The site on this target is a patchwork. Greasy side chains and a tryptophan lie among lysine, arginine and glutamine, mostly on helices, with glycines where there is little side chain to grip. A binder must cover the nonpolar parts closely without leaving the charged and polar parts unsatisfied. The target is the regulatory protein RecX from Bacteroidota, possibly a single domain of it; RecX proteins are known for regulating the recombinase RecA. The binder is a nanobody, a single antibody domain that makes contact mainly through three loops, CDR1, CDR2 and CDR3. Numbering runs sequentially along each chain, not by an antibody scheme.

Target sequence: MAAASPGKGLPDDPDKIKARIMRYCAYRERAHSEVRQKLYEYGLRSEAVEELMAWLITENFLNEERYAITYAGSKFRQKQWGRIKIQQQLQQKGVSDYCINKALQEIDEDEYLATINRLIEKKMAIKADNIYEKRHKIARFLIGKGFEPEKVWQQIRTVLP

Starting nanobody: QVQLVESGGGLVQAGGSLRLSCAASGSGSLIYAMGWYRQAPGKQRELVAVILIGDPPYYADSVEGRSTISSDNAKNTVYLQLSSLKPEDTAVYYCNAQAFDLSDFDRELSYWGQGTQVTVSS

Modelled complex:
């Protein structure tokens, strides 16, 4: 059997491991899967990992709903991702559907629609042979960022009647 | 992934009507457009009609005024109503769906049905 190799600079006692993971969580919001992986990288076995995960949650260093809300807001504001793409990414990180739905609800609808409109206007100069091709190309761009097709088309009809 | 099943083709007299159906099933894709194409013998496949979610339908010039594309309440079926049919409408009619892969939004997908024959006799 191959012995597990220790990761970079692994702590050799439980108090140092705990302090290190607490700083990891404090730096920014973390998914449960990220913290779990970091603890395995520290060389902990599954029983110790789950015990420390439970402690981090109880002490509020780790919170799945808080992570999901922060993630969704950040991706919407910084990457201009729509709700469908944000949902897919949170699912890949192992976030529960309950927490995902809460996070998506926190995105303000007026800001959401305004972002769609701004992106449509940004793409107004896209090269197309006719208005139907132009609208289709713009819609593909926004749907590809994860915006709902129905909302995208509702806004396109307003901006490009 | 998505499977498209056409139905409703057949033999019809000139001036008659047909309704084609395309049922979509499956998962893992975000469909944003569905449409119909046709291919007559010895010709290239050509657009007939497309419906984009939330946009008015688009029709090729050759069928404008003689066709209607719609979707039903189940939202998994698209219809093409053809009327005032002419012999030159004889072709295999294919359903198409355009989508994004839900697991990778950079990946676009295009799905085609097996086709349904429409034959218009004089």
């Amino acid at each position: 059997m191959a012995a597990a190799s220790p990761g970079k600079g692994l702590p050799d006692d439980p108090d140092k491991i705990k302090a290190r993971i607490m700083r990891y969580c404090a730096y920014r919001e973390r998914a449960h899967s990220e913290v779990r992986q970091k603890l395995y990288e520290y060389g902990l076995r599954s029983e110790a990992v789950e015990e420390l995960m439970a402690w981090l949650i109880t002490e509020n260093f780790l919170n799945e709903e808080r992570y999901a809300i922060t993630y969704a807001g950040s991706k919407f504001r910084q990457k201009q991702w729509g709700r469908i793409k944000i949902q897919q990414q949170l699912q890949q990180k192992g976030v529960s559907d309950y927490c995902i739905n809460k996070a998506l609800q926190e995105i303000d609808e007026d800001e959401y629609l305004a972002t769609i409109n701004r992106l449509i206007e940004k793409k107004m100069a896209i090269k197309a042979d006719n208005i139907y091709e132009k609208r289709h190309k713009i819609a593909r761009f926004l749907i590809g960022k994860g915006f709902e097709p129905e909302k995208v088309w509702q806004q396109i009809r307003t901006v490009l009647p | 992934q998505v499977q498209l099943v056409e139905s409703g083709g057949g033999l019809v007299q000139a001036g008659g009507s047909l309704r084609l159906s395309c049922a979509a099933s499956g998962s893992g894709s975000l469909i944003y457009a569905m449409g119909w194409y046709r291919q007559a013998p010895g010709k290239q496949r050509e657009l007939v009609a497309v419906i984009l979610i939330g946009d008015p339908p688009y029709y090729a010039d050759s069928v404008e005024g003689r066709s209607t594309i719609s979707s039903d309440n189940a939202k998994n079926t698209v219809y093409l109503q053809l009327s005032s049919l002419k012999p030159e409408d004889t072709a295999v009619y294919y359903c198409n769906a355009q989508a994004f892969d839900l697991s990778d939004f950079d990946r676009e997908l295009s799905y085609w049905g097996q086709g349904t024959q429409v034959t218009v006799s004089s």

In the starting model, CDR1 placed Leu30 against the target's Ile84 and Pro149, and Tyr32 against its Arg140 and Ile143. CDR2 covered the target's Trp153 with Leu52, Ile53 and Asp55, while Tyr58 met its Tyr132. In CDR3, Phe100 lay on target residues Arg140, Ile143 and Gly144, Phe105 sat among Ile84, Lys85, Gly144 and Gly146, and Glu108 formed a salt bridge with Arg140.

Everything here is computed: a structure prediction model supplies both the poses and the interface score behind each verdict, and no assay was run. Each step altered the running best, which changed only when a step improved on it.

## Step 1: Tyr32, Ser103 and Phe105

The first set was p.Tyr32Val + p.Ser103Tyr + p.Phe105Leu, one mutation in CDR1 and two in CDR3. Together they were predicted to be severely damaging, so the starting design remained the running best. Tyr32 had rested on the target's Arg140 and Ile143, Phe105 had filled the area around Ile84 and Lys85, and Ser103 had only grazed Gln88 and Gln92. None of the three replacements could be placed reliably. Losing two aromatic rings at once probably cost much of the nonpolar contact, though the step cannot divide the blame.

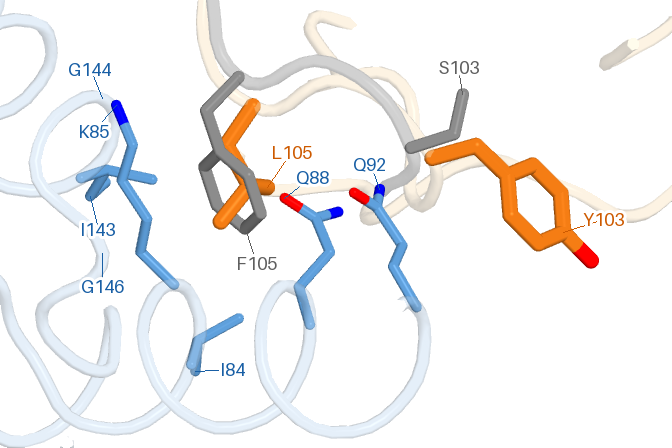
Close-up of p.Ser103Tyr + p.Phe105Leu, with the old side chains in gray, the new ones in orange, and target residues Ile84, Lys85, Gln88, Gln92, Ile143, Gly144 and Gly146 in blue. These views use one predicted model apiece and draw its polar contacts as dashes; a bond that most other predictions lack is treated as absent in the text.

## Step 2: Leu52 and Phe105

Next came p.Leu52Pro in CDR2 + p.Phe105Trp in CDR3. The pair was predicted to be damaging, and the running best stood. Leu52 had touched the target's His136 and Trp153; Pro52 kept only a marginal contact with Trp153. Trp105 met the same four target residues as Phe105 had. The larger ring system may have fitted less comfortably, but the contacts do not show it.

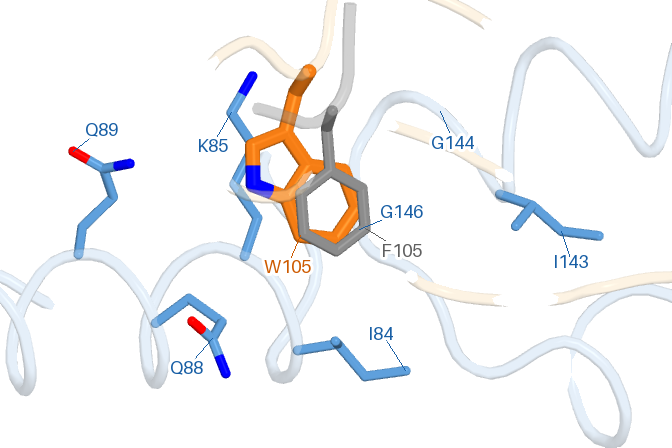
Close-up of p.Phe105Trp with target residues Ile84, Lys85, Gln88, Gln89, Ile143, Gly144 and Gly146.

## Step 3: Leu52 and Ile53

Two neighbors in CDR2 changed here: p.Leu52Pro + p.Ile53Thr. The combination was predicted to be advantageous and became the running best. Pro52 sat against the target's Trp153 but gave up His136. Ile53 had touched Pro149 and Glu150 and used its backbone to hydrogen-bond Trp153; Thr53 lost those two neighbors and bonded Trp153 through its side chain. Elsewhere, Ala33 and Tyr58 gained contact with His136, and Asp106 formed a salt bridge with Lys85. A small polar side chain plausibly suits the edge of Trp153, but the two mutations were not separated.

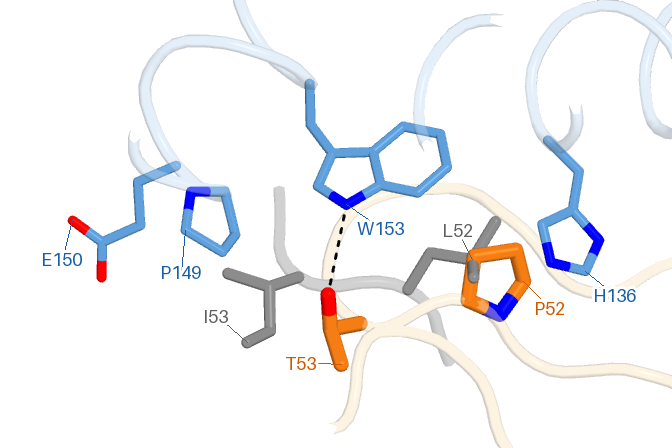
Close-up of p.Leu52Pro + p.Ile53Thr with target residues His136, Pro149, Glu150 and Trp153.

## Step 4: Gly54, Pro56 and Asp106

This step combined p.Gly54Ile + p.Pro56Ala in CDR2 with p.Asp106Phe in CDR3. It was predicted to be severely damaging, and the running best was kept. Ile54 retained the backbone hydrogen bond to the target's Arg157 and added contact with Pro149, Glu150 and Trp153. Ala56, however, lost Pro56's hold on Tyr132, and Phe106 replaced the salt bridge to Lys85 with nonpolar contact. Thr53's bond to Trp153 and Asp55's salt bridge to Arg135 also went. The lost polar pairings may have outweighed the added surface, whichever mutation was responsible.

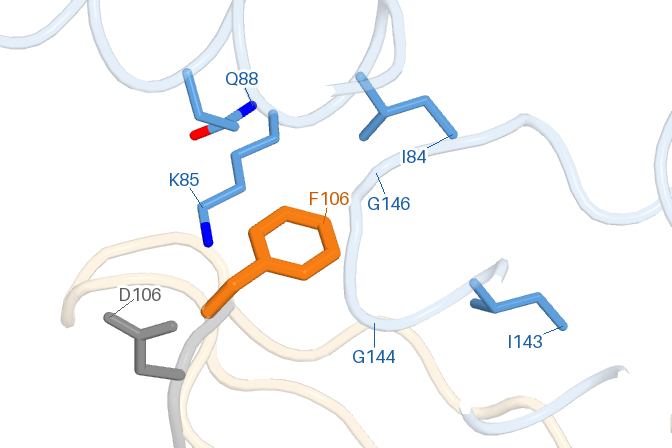
Close-up of p.Asp106Phe with target residues Ile84, Lys85, Gln88, Ile143, Gly144 and Gly146.

## Step 5: Asp55, Tyr58 and Leu102

The mutations were p.Asp55Gly + p.Tyr58His in CDR2 and p.Leu102Phe in CDR3. As a set they were predicted to be advantageous, giving a new running best. Asp55 had paired with the target's Arg135 and touched Trp153; Gly55 only brushed Trp153. His58 kept Tyr132 but dropped Glu133 and His136. Phe102 made fuller contact with Gln88, and Leu30, Thr53 and Pro56 regained or added contacts with Ile84, Pro149 and Trp153 respectively. The gain came despite a lost salt bridge, and the contacts do not say which mutation supplied it.

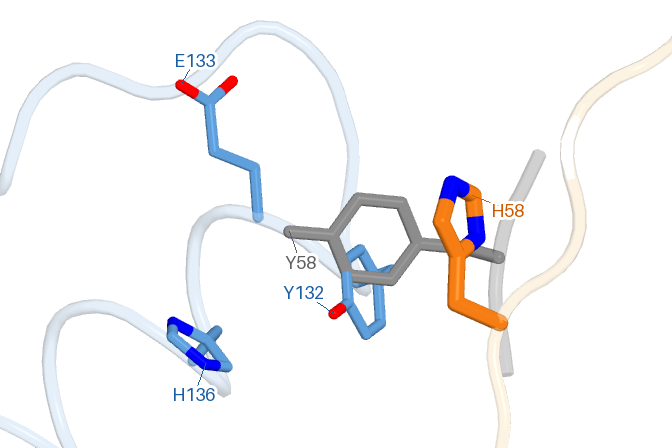
Close-up of p.Tyr58His with target residues Tyr132, Glu133 and His136.

## Step 6: Tyr32, Gly55 and Phe100

One mutation fell in each loop: p.Tyr32Met in CDR1 + p.Gly55His in CDR2 + p.Phe100Asp in CDR3. The prediction was severely damaging, leaving the running best in place. Tyr32 and Phe100 had both covered the target's Arg140 and Ile143, with Phe100 also reaching Gly144. None of the new side chains had a trustworthy position. Asp100 puts a charge where an aromatic ring had met Ile143, a likely contributor even with Arg140 nearby.

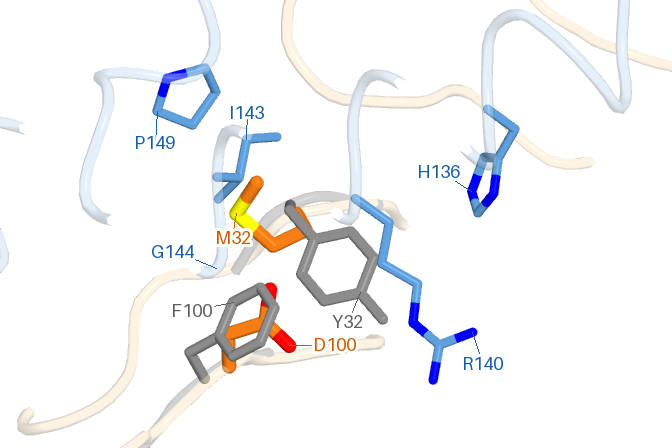
Close-up of p.Tyr32Met + p.Phe100Asp, with the variant laid onto the earlier design's pose and target residues His136, Arg140, Ile143, Gly144 and Pro149 drawn.

## Step 7: Phe102 and Ser103

Two adjacent CDR3 residues were altered, p.Phe102Leu + p.Ser103Ala, the first restoring the original leucine. This was predicted to be advantageous, and the running best moved on. Leu102 still lay against the target's Gln88, and Ala103, like Ser103, only skimmed Gln92. With the contacts nearly unchanged, they do not explain the gain.

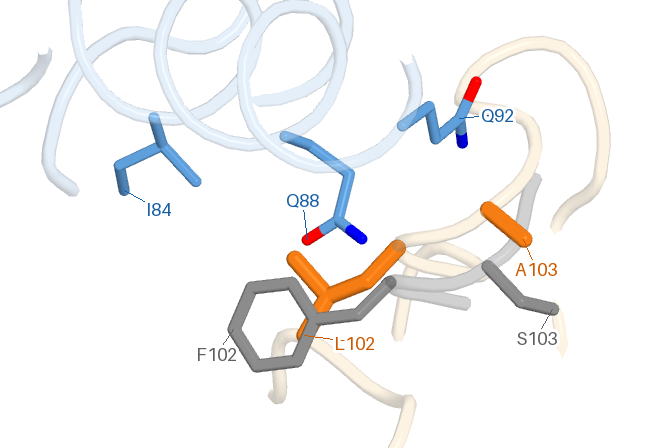
Close-up of p.Phe102Leu + p.Ser103Ala with target residues Ile84, Gln88 and Gln92.

## Step 8: Gly55, His58 and Phe105

Here p.Gly55Asp + p.His58Tyr returned two CDR2 positions to their original residues, alongside p.Phe105Trp in CDR3. The set was predicted to be severely damaging, and the running best held. Asp55 gained a salt bridge with the target's Arg157 and firmer contact with Trp153. Tyr58 still met Tyr132, and Trp105 kept all of Phe105's neighbors. Against that, Pro56 left Trp153 and Glu108 lost its packing on Arg140. One new charge pair evidently did not rescue the set.

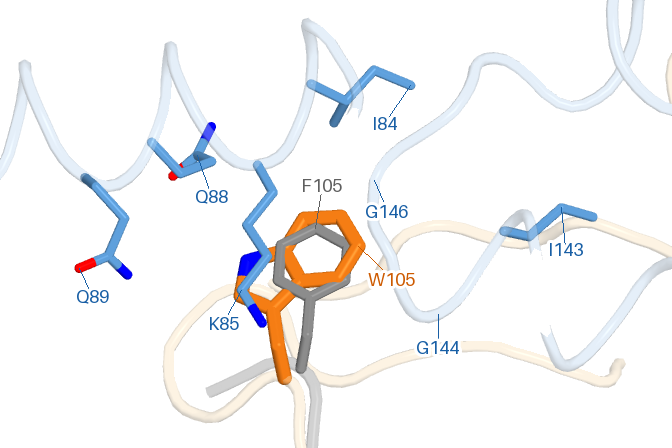
Close-up of p.Phe105Trp with target residues Ile84, Lys85, Gln88, Gln89, Ile143, Gly144 and Gly146.

## Step 9: Thr53, Leu102 and Phe105

The changes were p.Thr53Gln in CDR2 + p.Leu102Ile + p.Phe105Leu in CDR3. Their predicted effect was damaging, so the running best stayed. Gln53 kept Thr53's contact with the target's Pro149, but Ile102 held Gln88 only weakly. Leu105 touched Lys85 alone, having lost Ile84, Gly144 and Gly146. Asp106 regained its salt bridge with Lys85, while Leu30 let go of Ile143. The smaller, nonaromatic Leu105 probably covered too little, though it did not act alone.

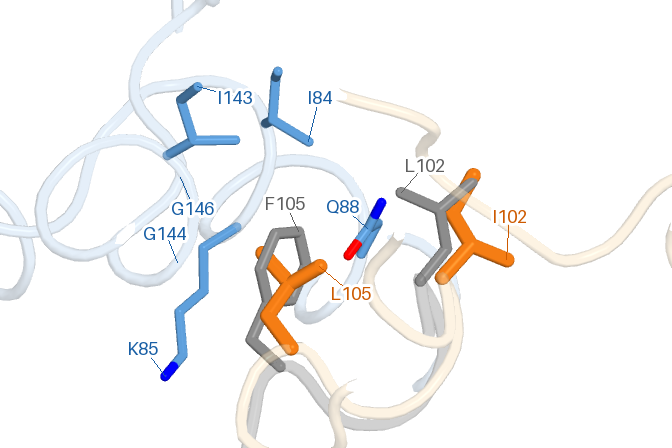
Close-up of p.Leu102Ile + p.Phe105Leu with target residues Ile84, Lys85, Gln88, Ile143, Gly144 and Gly146.

## Step 10: Leu102 and Phe105

Both mutations lay in CDR3: p.Leu102Ala + p.Phe105Ile. Taken together they were predicted to be damaging, and the running best did not change. Ala102 swapped Leu102's side-chain contact with the target's Gln88 for a backbone hydrogen bond. Ile105 kept Ile84, Lys85 and Gly144, lost Gly146, and gained contact and a backbone bond with Gln88. Asp106 paired with Lys85, but Leu30 lost Ile143 and Phe100 lost Arg140. The extra polar links perhaps could not repay the shrinkage of two nonpolar side chains.

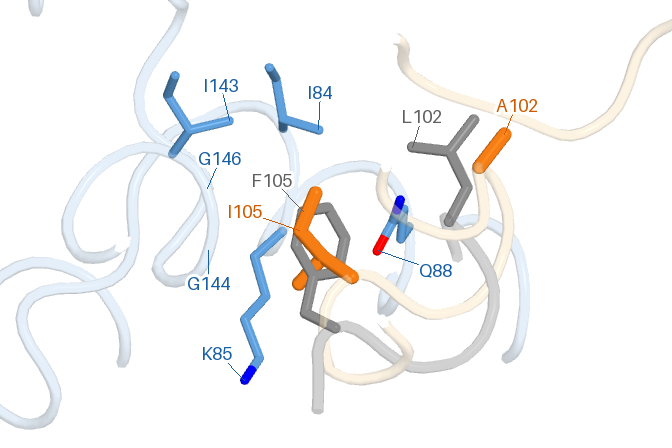
Close-up of p.Leu102Ala + p.Phe105Ile with target residues Ile84, Lys85, Gln88, Ile143, Gly144 and Gly146.

## Step 11: Leu30, Gly54 and Glu108

Again each loop took one mutation: p.Leu30Phe in CDR1 + p.Gly54His in CDR2 + p.Glu108Leu in CDR3. The trio was predicted to be severely damaging, and the running best was retained. Phe30 kept Leu30's contacts with the target's Ile84, Ile143 and Pro149. His54 reached Pro149 and Glu150 but lost the backbone bond to Arg157. Leu108 still lay on Arg140 but could no longer form a salt bridge. Removing the negative partner of Arg140 is a plausible cause, shared with the change at Gly54.

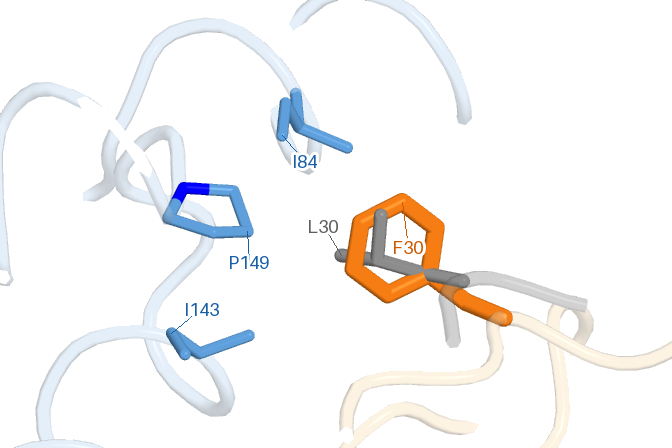
Close-up of p.Leu30Phe with target residues Ile84, Ile143 and Pro149.

## Step 12: Thr53, Ala99 and Asp101

This set was p.Thr53Ile in CDR2, restoring the original residue, + p.Ala99Gly + p.Asp101Pro in CDR3. It was predicted to be damaging, with no change to the running best. Ile53 kept the target's Pro149. Positions 99 and 101 had no lasting contact before or after, yet Tyr32 lost His136. Glycine loosens a backbone and proline stiffens it, so the CDR3 loop may have been disturbed indirectly.

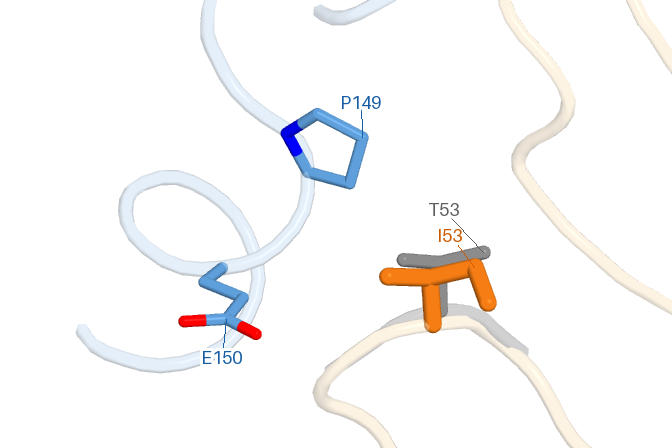
Close-up of p.Thr53Ile with target residues Pro149 and Glu150.

## Step 13: Gly55 and Ala103

Two small residues were exchanged for other small ones, p.Gly55Ala in CDR2 + p.Ala103Gly in CDR3. The pair was predicted to be damaging, and the running best stood. Ala55 rested more fully on the target's Trp153, but Pro56 lost its place there. Gly103 made only faint contact with Gln89 and Gln92. These slight shifts do not account for the result.

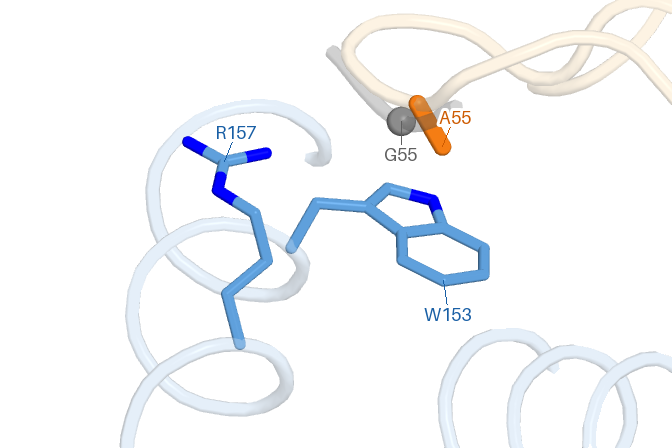
Close-up of p.Gly55Ala with target residues Trp153 and Arg157.

## Step 14: Tyr32, Gly55 and Phe100

The step joined p.Tyr32Asn in CDR1, p.Gly55Asp in CDR2 and p.Phe100Tyr in CDR3. It was predicted to be severely damaging; the running best remained. Asn32 kept the target's Ile143 and hydrogen-bonded Trp153, but lost His136 and Arg140. Asp55 again formed a salt bridge with Arg157. Tyr100 bonded the backbone of Arg140 through its side chain while losing Gly144. Leu30 and Pro56 also lost contacts, with Ile143 and Trp153. Replacing the broad Tyr32 ring with a short polar side chain probably hurt, despite the new polar bonds.

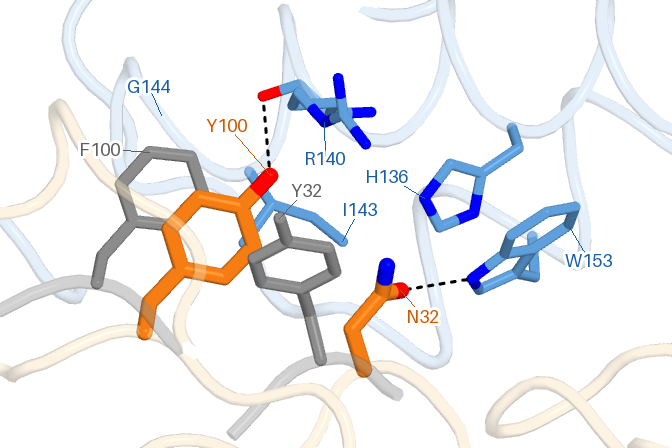
Close-up of p.Tyr32Asn + p.Phe100Tyr with target residues His136, Arg140, Ile143, Gly144 and Trp153.

## Step 15: Ala103 and Phe105

In CDR3, p.Ala103Gln + p.Phe105Val were introduced together. Severe damage was predicted, and the running best was unchanged. Gln103 gained a backbone hydrogen bond to the target's Gln92. Val105 bonded Gln88 through its backbone but kept only Lys85 of Phe105's four neighbors. Leu102 also gained a backbone bond to Gln88, and Asp106 paired with Lys85. More hydrogen bonds thus came with a worse prediction, perhaps because valine is too small to replace the ring.

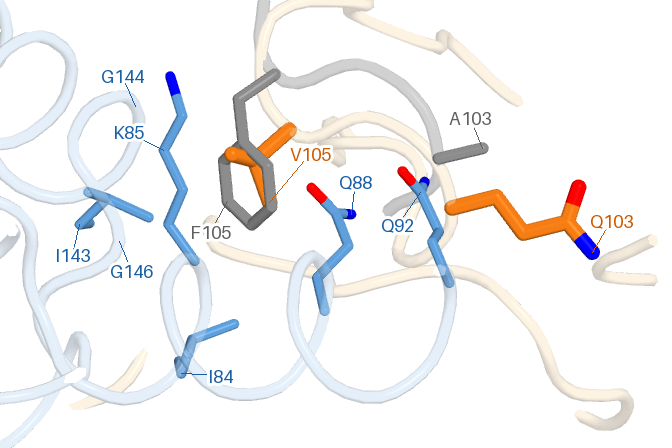
Close-up of p.Ala103Gln + p.Phe105Val with target residues Ile84, Lys85, Gln88, Gln92, Ile143, Gly144 and Gly146.

## Step 16: Ala33, Leu102 and Glu108

The mutations were p.Ala33Arg in CDR1 + p.Leu102Ala + p.Glu108Tyr in CDR3. They were predicted to be severely damaging as a group, so the running best carried on. Arg33 gained a hydrogen bond and closer contact with the target's His136, but Ala102 barely met Gln88 and Tyr108 lost the salt bridge to Arg140. The whole pose moved, and Leu30, Tyr32 and Phe100 each lost a contact. Bulky Arg33 and the missing charge of Glu108 are both reasonable suspects.

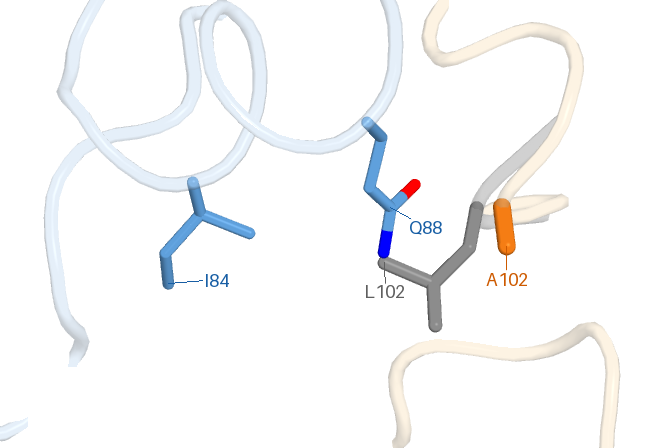
Close-up of p.Leu102Ala with target residues Ile84 and Gln88.

## Step 17: Pro52 and Leu102

Here p.Pro52Ser in CDR2 was paired with p.Leu102Asn in CDR3. The predicted effect was severely damaging, and the running best was kept. Ser52 stayed on the target's Trp153 and added a hydrogen bond to His136, whereas Asn102 had only slight contact with Gln88. Exchanging two nonpolar side chains for polar ones probably weakened the packing, in proportions the step cannot reveal.

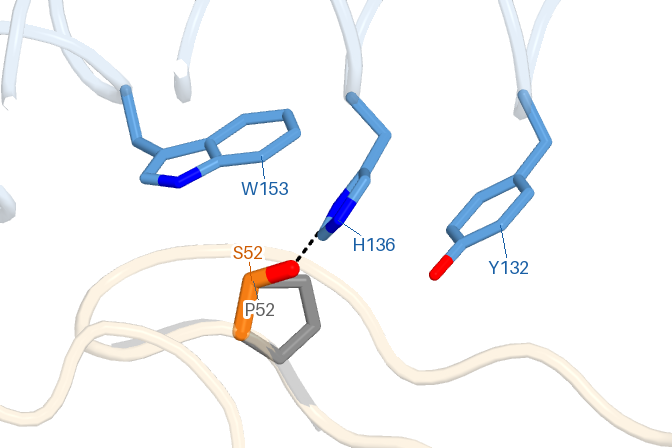
Close-up of p.Pro52Ser with target residues Tyr132, His136 and Trp153.

## Step 18: His58 and Phe105

This step made p.His58Phe in CDR2 + p.Phe105Trp in CDR3. It was predicted to be damaging, and the running best stayed as it was. Phe58 still met the target's Tyr132, and Trp105 touched the same four residues as Phe105. The contacts offer no explanation; the added bulk of tryptophan is one possibility.

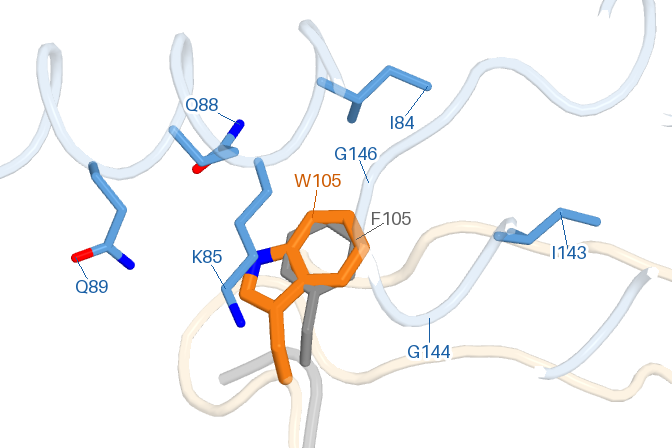
Close-up of p.Phe105Trp with target residues Ile84, Lys85, Gln88, Gln89, Ile143, Gly144 and Gly146.

## The overall best

The design from step 7 was never surpassed. It differs from the start by p.Leu52Pro + p.Ile53Thr + p.Asp55Gly + p.Tyr58His + p.Ser103Ala, and its predicted advantage over the start is large.

Final nanobody: QVQLVESGGGLVQAGGSLRLSCAASGSGSLIYAMGWYRQAPGKQRELVAVIPTGGPPHYADSVEGRSTISSDNAKNTVYLQLSSLKPEDTAVYYCNAQAFDLADFDRELSYWGQGTQVTVSS

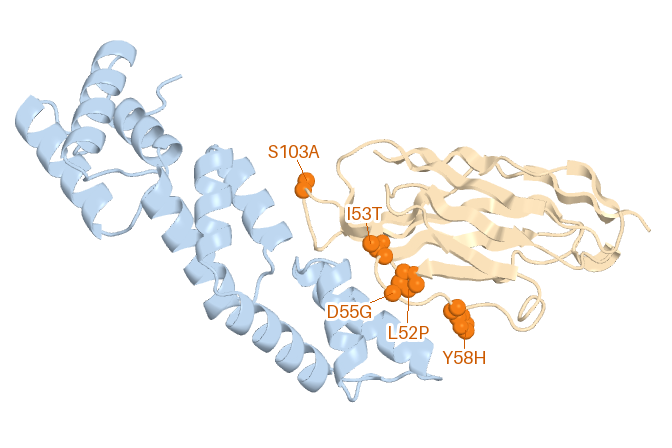
The whole final complex, with the target in pale blue, the binder in pale orange, and the side chains that differ from the start as orange spheres.

## What this target wants from a binder

The predictions favor an aromatic core. Phe105 belongs against the target's Ile84, Lys85, Gly144 and Gly146: leucine, isoleucine, valine and tryptophan all appeared in losing sets, though never alone. Tyr32 and Phe100 together cover Arg140 and Ile143, and every set that replaced either was severely damaging. Leu30 supports them on Ile84, Ile143 and Pro149.

Beside that core, Glu108 supplies a negative charge for Arg140, and both sets that removed it fared badly. At 102, leucine against Gln88 is the best-supported choice: phenylalanine appeared in one improved set, while isoleucine, alanine and asparagine appeared only in losing ones. Position 103 seems to favor a small residue, currently alanine.

CDR2 calls for compact residues: Pro52 and Pro56 on Trp153, Thr53 on Pro149, and Gly54 with its backbone bond to Arg157. Gly55 is favored over aspartate, alanine and histidine, and His58 over tyrosine and phenylalanine at Tyr132, with the usual doubt because partners changed too.

What to avoid is trading well-packed nonpolar surface for isolated polar gains. Several losing sets added hydrogen bonds or salt bridges, so a longer list of contacts did not guarantee a better prediction. Testing the mutations singly would show which of these preferences stand on their own.